Mutational analysis of a nanobody designed against an ABC transporter domain-containing protein

A protein surface crowded with carboxylates poses a problem for any binder: its charged groups are well hydrated, and covering them costs energy that new interactions must repay. The site studied here, on an ABC transporter domain-containing protein, was such a surface, with glutamates and aspartates scattered across loops, strands and helices.

Target sequence: MLEVKHLHKRFGNKAVLNGISFTAERGEITVLIGVNGIGKTTIMNMIMGLIPIQKGEVSIDGQVIKGDRSKKLAYICDQIVVNKGETIFEAIAFMRTFYPNWNDEKAKKLLHFFKFKGNEVIQQLSKGNVAKVNLLLGLSLDVDFVLMDEPFSGIDIFSREQIVQLFTSDLLEGIGVILTSHEIEDIEYIVDKAILLDEGKVIKEFYAEQVREEEGKSIVDVMREVYQS

Starting nanobody (VHH) sequence: QVQLQESGGGLVQAGGSLRLSCAASGIIAIIQSMAWYRQTPGKQRERIAIIYRLGSTEYVDSVKGRFTISRDDAKNTMYLQMNSLIPEDTAVYYCNLREVENNIKRAFWGRGTQVTVSS

This is the structural model for those sequences.
């Protein structure tokens, strides 16, 4: 279990996070929901150790994570940090060289799942296919948790549907997924836990299945109650 | 509709063993996972063991090495072998099944079975 406890962050005089606490479990999809600029990326960067934690903590299985996180966590952002003239195979070779926890068998399965040959030039791909390449590269790392910042934003409906199929497949078995979104309507069916953010705080944390079964409400219904009241 | 029925709960002395069973009926989709949860009064329900579709298993540290999850796919039945029981294992134990149908996740729960470990 990944735990975030009492996470605080200020940038100058602006308090962005004001005591964020939540949990994420292996084999579950956890979504951080809130408007753009509410601090979702700040939370992700603090979990990944890209921003220092001065107040609060992040732990996995009761152990506070410090130093090298690359064996436990992977971060998939919406930008590719590879040369634009490179092929998918060349990006894979780079990852294999620099990441000891790279899993070639999983990369081959993801190539097949996304129907990539591997010789495609990344610069020539659609936004939806770039998103699939980013998922391939990040999900081919043997890690406990994968963090994804707005993974469905601005991609076509067919690419979104294929990525949704990935999240319900055996390819992610046992992996914890933490993703951010400001809109959830088209993907709420795959979400296990929702975390609603406002004003640097968690205003609600709930299991989607529990609310659906006990209250007859979707995640979108809960969002309307919380944000529009 | 999937229905889950737990059995094998009861009273046991500390250091004893129990085997819980969860029979599933009405399965119409791909089972993603089956799991055991437990709940003590005033606490949140805790997932203690899970078995995934491909057969990998995970346990919380408090039961690791003492509890074993398994399944019989022919009978659609999941088991929890509980050894070296301690009074802190006293709880209601719930069976959970998750399935995926047309990219829609669904979860189903049993009614629970009481396990009581006396000192």
């Amino acid at each position: 279990m990944l735990e975030v406890k009492h996470l605080h962050k200020r940038f100058g005089n602006k308090a962005v996070l004001n005591g964020i606490s939540f949990t994420a479990e292996r084999g579950e999809i956890t979504v951080l929901i809130g408007v753009n600029g509410i601090g979702k990326t700040t939370i992700m960067n603090m979990i990944m150790g890209l921003i220092p934690i001065q107040k609060g903590e992040v732990s996995i299985d009761g152990q506070v994570i410090k130093g090298d996180r690359s064996k436990k966590l992977a971060y998939i952002c919406d930008q590719i940090v590879v040369n634009k003239g490179e092929t998918i195979f060349e990006a894979i070779a780079f990852m294999r060289t620099f990441y000891p926890n790279w899993n070639d068998e999983k990369a081959k399965k993801l190539l097949h799942f996304f129907k990539f040959k591997g010789n495609e030039v990344i610069q020539q791909l659609s936004k939806g296919n770039v998103a699939k390449v980013n998922l391939l590269l990040g999900l081919s790392l043997d890690v406990d948790f994968v963090l994804m910042d707005e993974p469905f934003s601005g991609i076509d409906i067919f690419s979104r549907e294929q990525i949704v199929q990935l999240f319900t497949s055996d390819l992610l078995e046992g992996i914890g997924v933490i993703l951010t979104s400001h809109e959830i309507e088209d993907i709420e069916y795959i979400v296990d836990k929702a975390i609603l953010l406002d004003e640097g705080k968690v205003i609600k944390e709930f299991y989607a299945e529990q609310v659906r079964e006990e209250e007859g409400k979707s995640i979108v219904d809960v969002m309307r109650e919380v944000y529009q009241s | 509709q999937v229905q889950l029925q737990e059995s094998g709960g009861g009273l046991v002395q500390a250091g004893g063993s129990l085997r819980l069973s969860c029979a599933a009926s009405g399965i119409i989709a791909i089972i993603q996972s089956m799991a055991w949860y437990r709940q003590t009064p005033g606490k949140q329900r805790e997932r203690i063991a899970i078995i995934y579709r491909l057969g990998s298993t995970e346990y919380v540290d408090s039961v690791k090495g003492r509890f074993t999850i398994s399944r019989d796919d022919a009978k659609n039945t999941m088991y929890l072998q509980m050894n070296s029981l301690i009074p802190e294992d006293t709880a209601v134990y719930y069976c959970n099944l998750r399935e995926v149908e047309n990219n829609i996740k669904r979860a189903f729960w049993g009614r629970g079975t009481q396990v009581t470990v006396s000192s």

All structures and binding effects were predicted by a model, and experiments might show otherwise. Residues were numbered sequentially along each chain, without an antibody numbering scheme. Each variant was made from, and compared with, the best nanobody so far, termed the reference.

1. Y52->N ranked far lower than the starting design. In CDR2, the tyrosine had rested against target G27, E173 and G174, whereas the asparagine variant could not be placed reliably. Glycines leave backbone exposed for a flat ring to cover, and the short amide probably could not provide that support in this design.

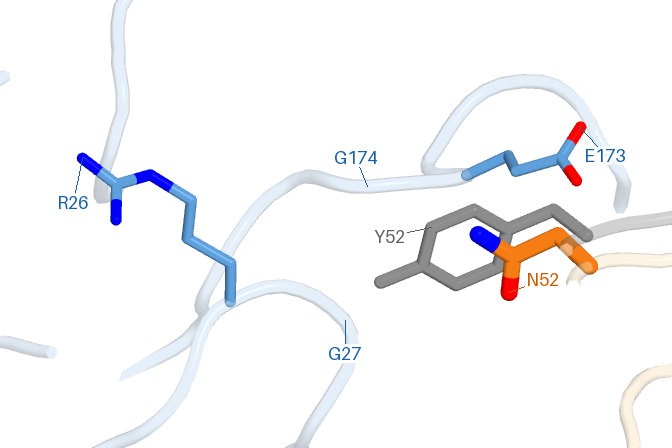
Y52->N beside target R26, G27, E173 and G174, with the old side chain in gray, the new one in orange and target residues in blue. Throughout, dashed lines are the polar contacts of just the one model drawn; only those that persist from model to model count as bonds in the text.

2. E58->G left the ranking essentially unchanged and was not kept. The CDR2 glutamate had lain against target R26, while glycine made no lasting contact. Despite the opposite charges, that pairing apparently contributed little.

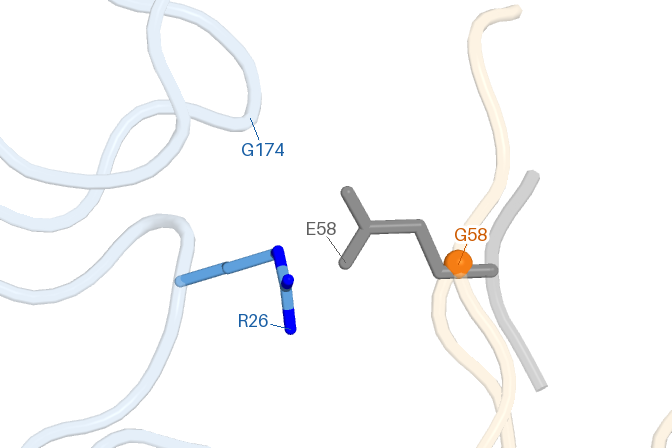
E58->G with target R26 and G174.

3. A29->G/Q32->K was computed to be favorable and became the reference. Within CDR1, position 29 had no stable partner before or after. Q32 had only grazed target T168, but K32 hydrogen-bonded to its backbone and formed a salt bridge with target D170. Elsewhere, binder R47 lost its salt bridge to target E28, and binder N103 its packing against target Q165. The long, cationic lysine was the likelier source of the gain, although neither mutation was tested alone.

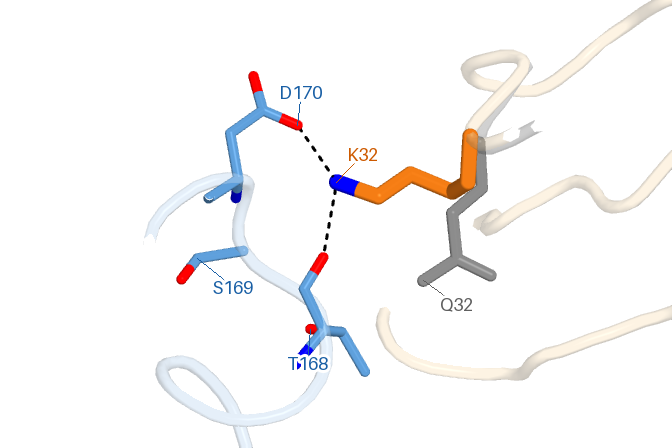
Q32->K with target T168, S169 and D170.

4. L54->I was predicted to impair binding severely. The CDR2 leucine had packed against target D170 and E173, with a backbone hydrogen bond to the latter, and no dependable complex emerged with isoleucine. Since both are similarly hydrophobic, branching nearer the backbone may have disturbed the fit of the loop.

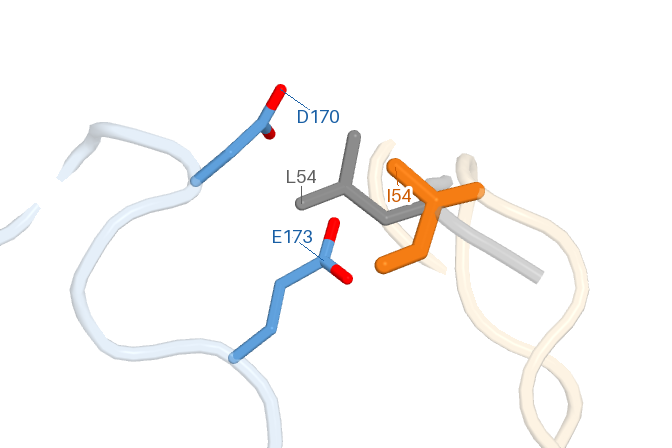
L54->I with target D170 and E173.

5. K32->Y ranked far lower. Lysine had engaged target D170 and the backbone of T168, whereas the tyrosine variant had no well-defined binding mode. A bulky, neutral ring was presumably a poor substitute for a flexible cation beside this acidic stretch.

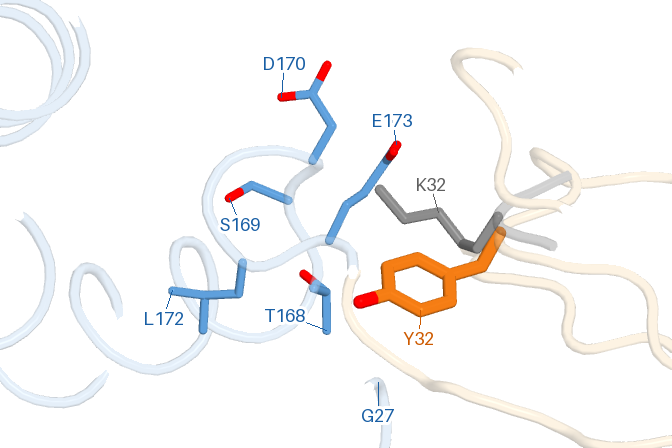
K32->Y with target G27, T168, S169, D170, L172 and E173.

6. R53->K/E58->D was computed to be roughly neutral, and the reference stood. In CDR2, lysine preserved the arginine's packing and salt bridge with target D170, though not its backbone hydrogen bond to target E173. D58, like the glutamate, only skimmed target R26. Conserving both charges seemed sufficient here.

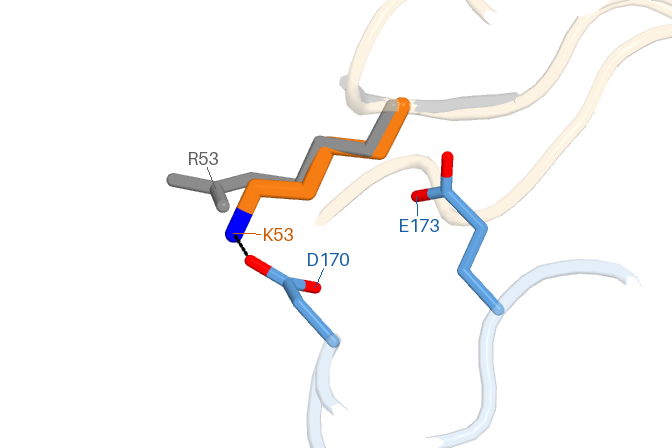
R53->K with target D170 and E173.

7. N103->H ranked level with the reference and was not adopted. The CDR3 histidine maintained the hydrogen bond to target T168 and added packing against target Q165, without evident benefit from the extra contact.

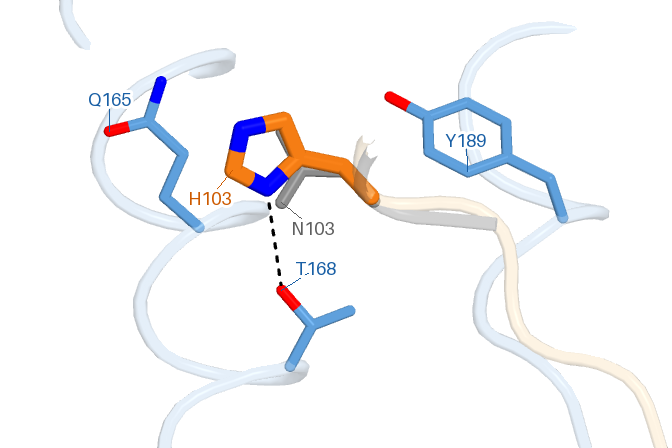
N103->H with target Q165, T168 and Y189.

8. Y52->N, now made in the G29/K32 background, ranked higher and was carried forward. The ring's packing against target E173 and G174 disappeared, asparagine found no steady partner, and the nanobody shifted on the target. Binder K32 left target T168 and D170 for a salt bridge with E173, while binder R47 lost its packing against target E25. Framework R45 gained a salt bridge to target E213 and a backbone hydrogen bond to E214. The contrast with variant 1 suggested that the CDR1 mutations had made an alternative orientation accessible once the ring was removed.

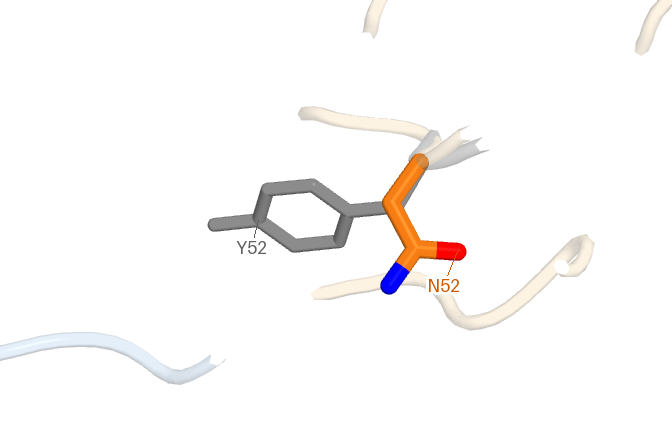
Y52->N, with the old binder superimposed on the new pose and no target residue near enough to draw.

9. V100->N/K105->N was computed to be strongly unfavorable. In CDR3, V100 had only brushed target T168, but K105 had formed a salt bridge with target D192 and a hydrogen bond to the backbone of target I190. The variant could not be positioned with confidence. Loss of the lysine's charge and reach was a plausible cause, though the valine's contribution was not separated.

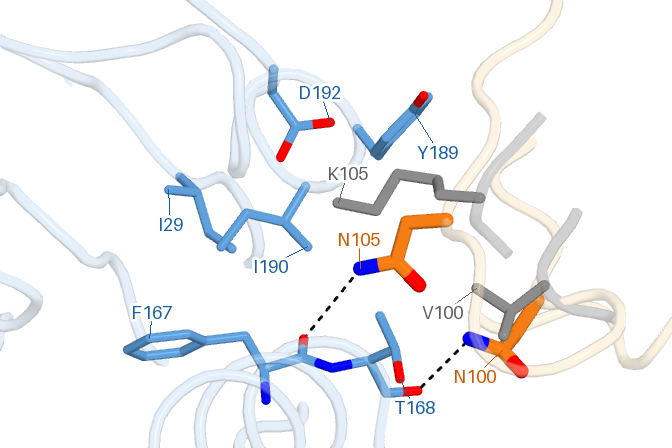
V100->N/K105->N with target I29, F167, T168, Y189, I190 and D192.

10. E58->G, repeated in the shifted orientation, was predicted to improve binding and entered the reference. The glutamate had by then come close to target E25 and D61, both acidic, whereas glycine made only glancing contact with E25. Relief of repulsion would explain why a mutation that was neutral in variant 2 now helped. Framework Q39 also gained a hydrogen bond to target E214, although binder D61 approached the like-charged target E3 and binder N103 lost packing against target Q165.

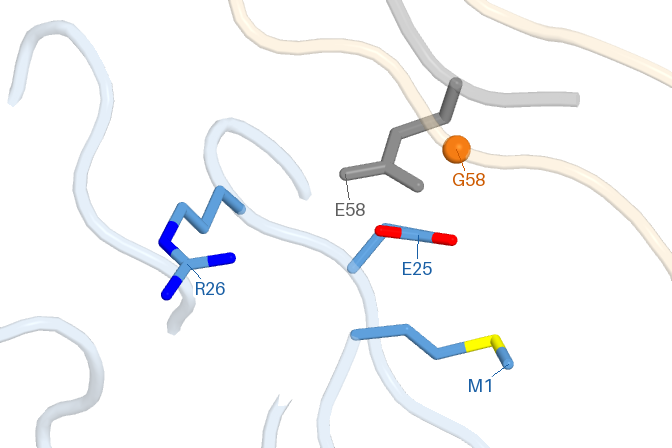
E58->G with target M1, E25 and R26.

11. With R98->P, the design ranked far lower. This CDR3 arginine had formed salt bridges with target E28, D192 and E209, also packing against the latter two. No reliable arrangement was found with proline, which could not compensate this acidic cluster and may also have distorted the loop.

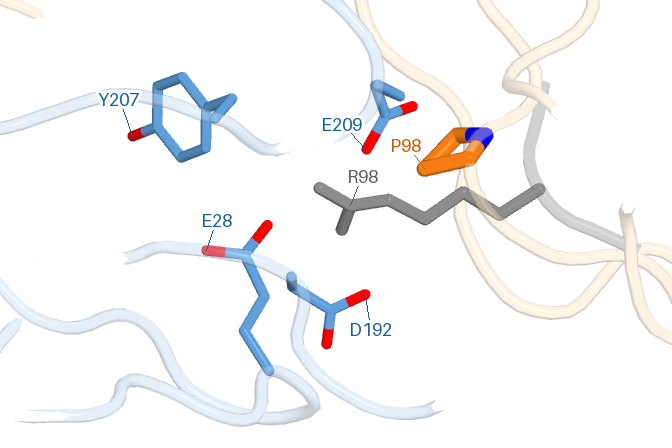
R98->P, overlaid on the earlier design's pose, with target E28, D192, Y207 and E209.

12. R53->F was predicted to impair binding greatly. Arginine had both packed against target E173 and paired with its charge, while the phenylalanine variant's placement was uncertain. Together with the tolerance of lysine in the earlier orientation, this pointed to a need for positive charge.

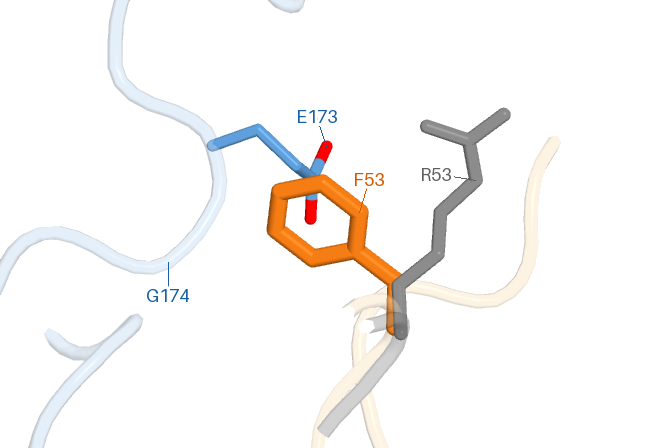
R53->F, overlaid on the earlier design's pose, with target E173 and G174.

13. G58->Y was computed to be highly unfavorable. Glycine had scarcely met target E25, and tyrosine yielded no credible complex. Because tyrosine is uncharged, avoiding a carboxylate was evidently not enough, and the shifted interface probably had little room for a ring.

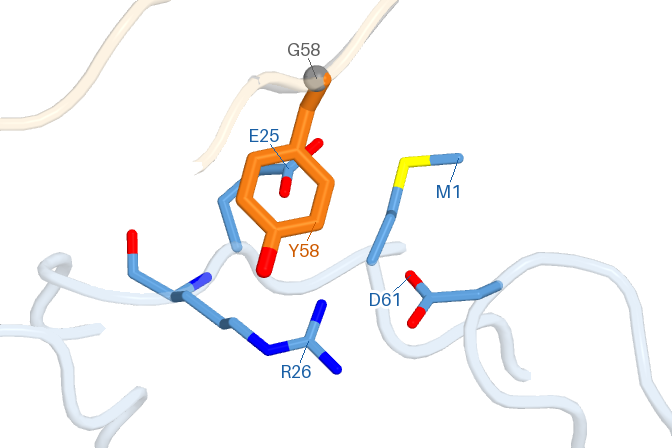
G58->Y, overlaid on the earlier design's pose, with target M1, E25, R26 and D61.

14. Y59->M made no appreciable difference to the ranking, so tyrosine stayed. Both side chains had only marginal contact with target M1 and E25, consistent with a peripheral role for this CDR2 position.

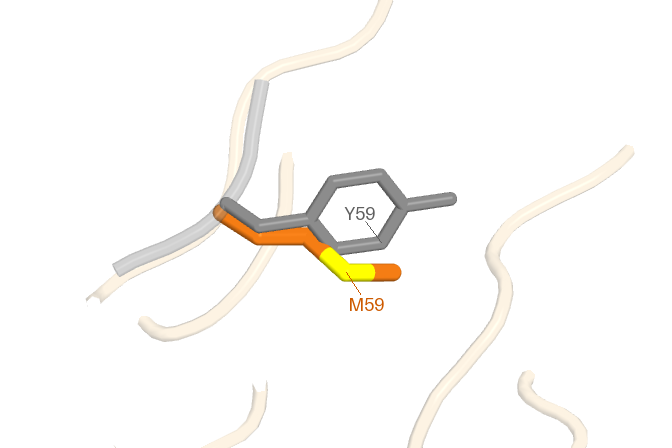
Y59->M, with no target residue near enough to draw.

15. A107->T ranked much lower. The CDR3 alanine had sat against target E209, and the threonine variant lacked a trustworthy placement. A larger, branched side chain may have crowded this glutamate, which also paired with binder R98.

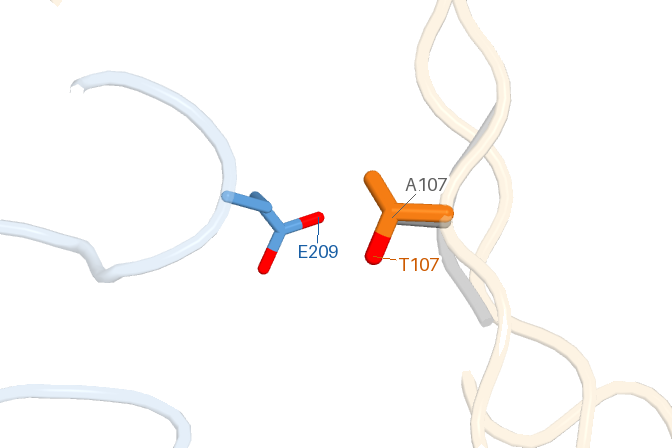
A107->T, overlaid on the earlier design's pose, with target E209.

16. The reversion N52->Y was computed to be strongly unfavorable. Asparagine had lightly touched target R26, G27 and G174; tyrosine recovered its packing against G27, E173 and G174, and the nanobody moved again. Binder K32 returned from target E173 to T168 and D170, and binder R47 hydrogen-bonded to the backbone of target R26. However, framework Y37 and Q39 lost their respective contacts with target Q210 and E214. Better local packing thus appeared to come at the expense of the wider interface.

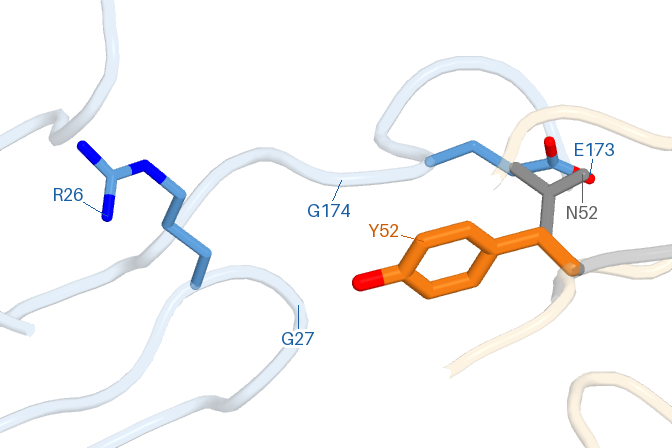
N52->Y, with the old binder superimposed on the new pose, beside target R26, G27, E173 and G174.

The best design overall was variant 10, which carried A29->G/Q32->K/Y52->N/E58->G. It ranked far higher than the starting nanobody, and its interface was predicted with confidence.

Final sequence: QVQLQESGGGLVQAGGSLRLSCAASGIIGIIKSMAWYRQTPGKQRERIAIINRLGSTGYVDSVKGRFTISRDDAKNTMYLQMNSLIPEDTAVYYCNLREVENNIKRAFWGRGTQVTVSS

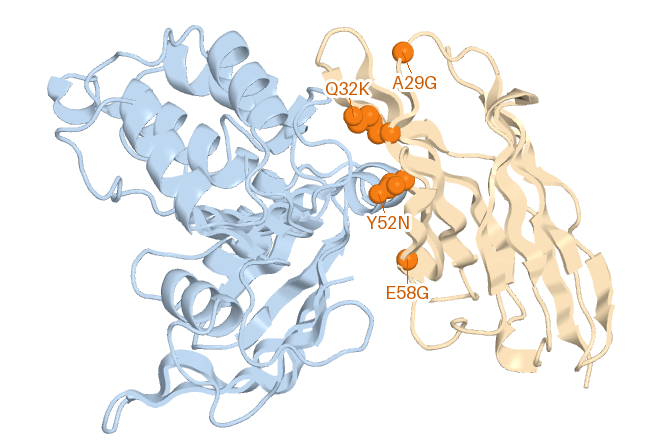
The final complex, with the target in pale blue, the binder in pale orange and side chains that differ from the start as orange spheres.

Overall, the predictions favored a binder that met this target's carboxylates with long, cationic side chains. Binder K32 and R53 paired with target E173, R98 with target E28, D192 and E209, and K105 with target D192. The framework extended the pattern through R47 at target E28 and R45 at target E214. Binder Y37 and W109 supplied aromatic packing, and Q39, Q44 and N96 hydrogen bonds, along the target's E209 to E215 helix, although these supporting positions were never mutated.

The predictions also favored leucine at binder position 54, alanine at 107 and, once G29 and K32 were present, asparagine at 52 followed by glycine at 58. Positions 59 and 103 tolerated the replacements tried. The changes to avoid were removing the interfacial cations, introducing beta-branching at 54 or 107 and, in the final orientation, placing an acid at 58 or tyrosine at either 52 or 58.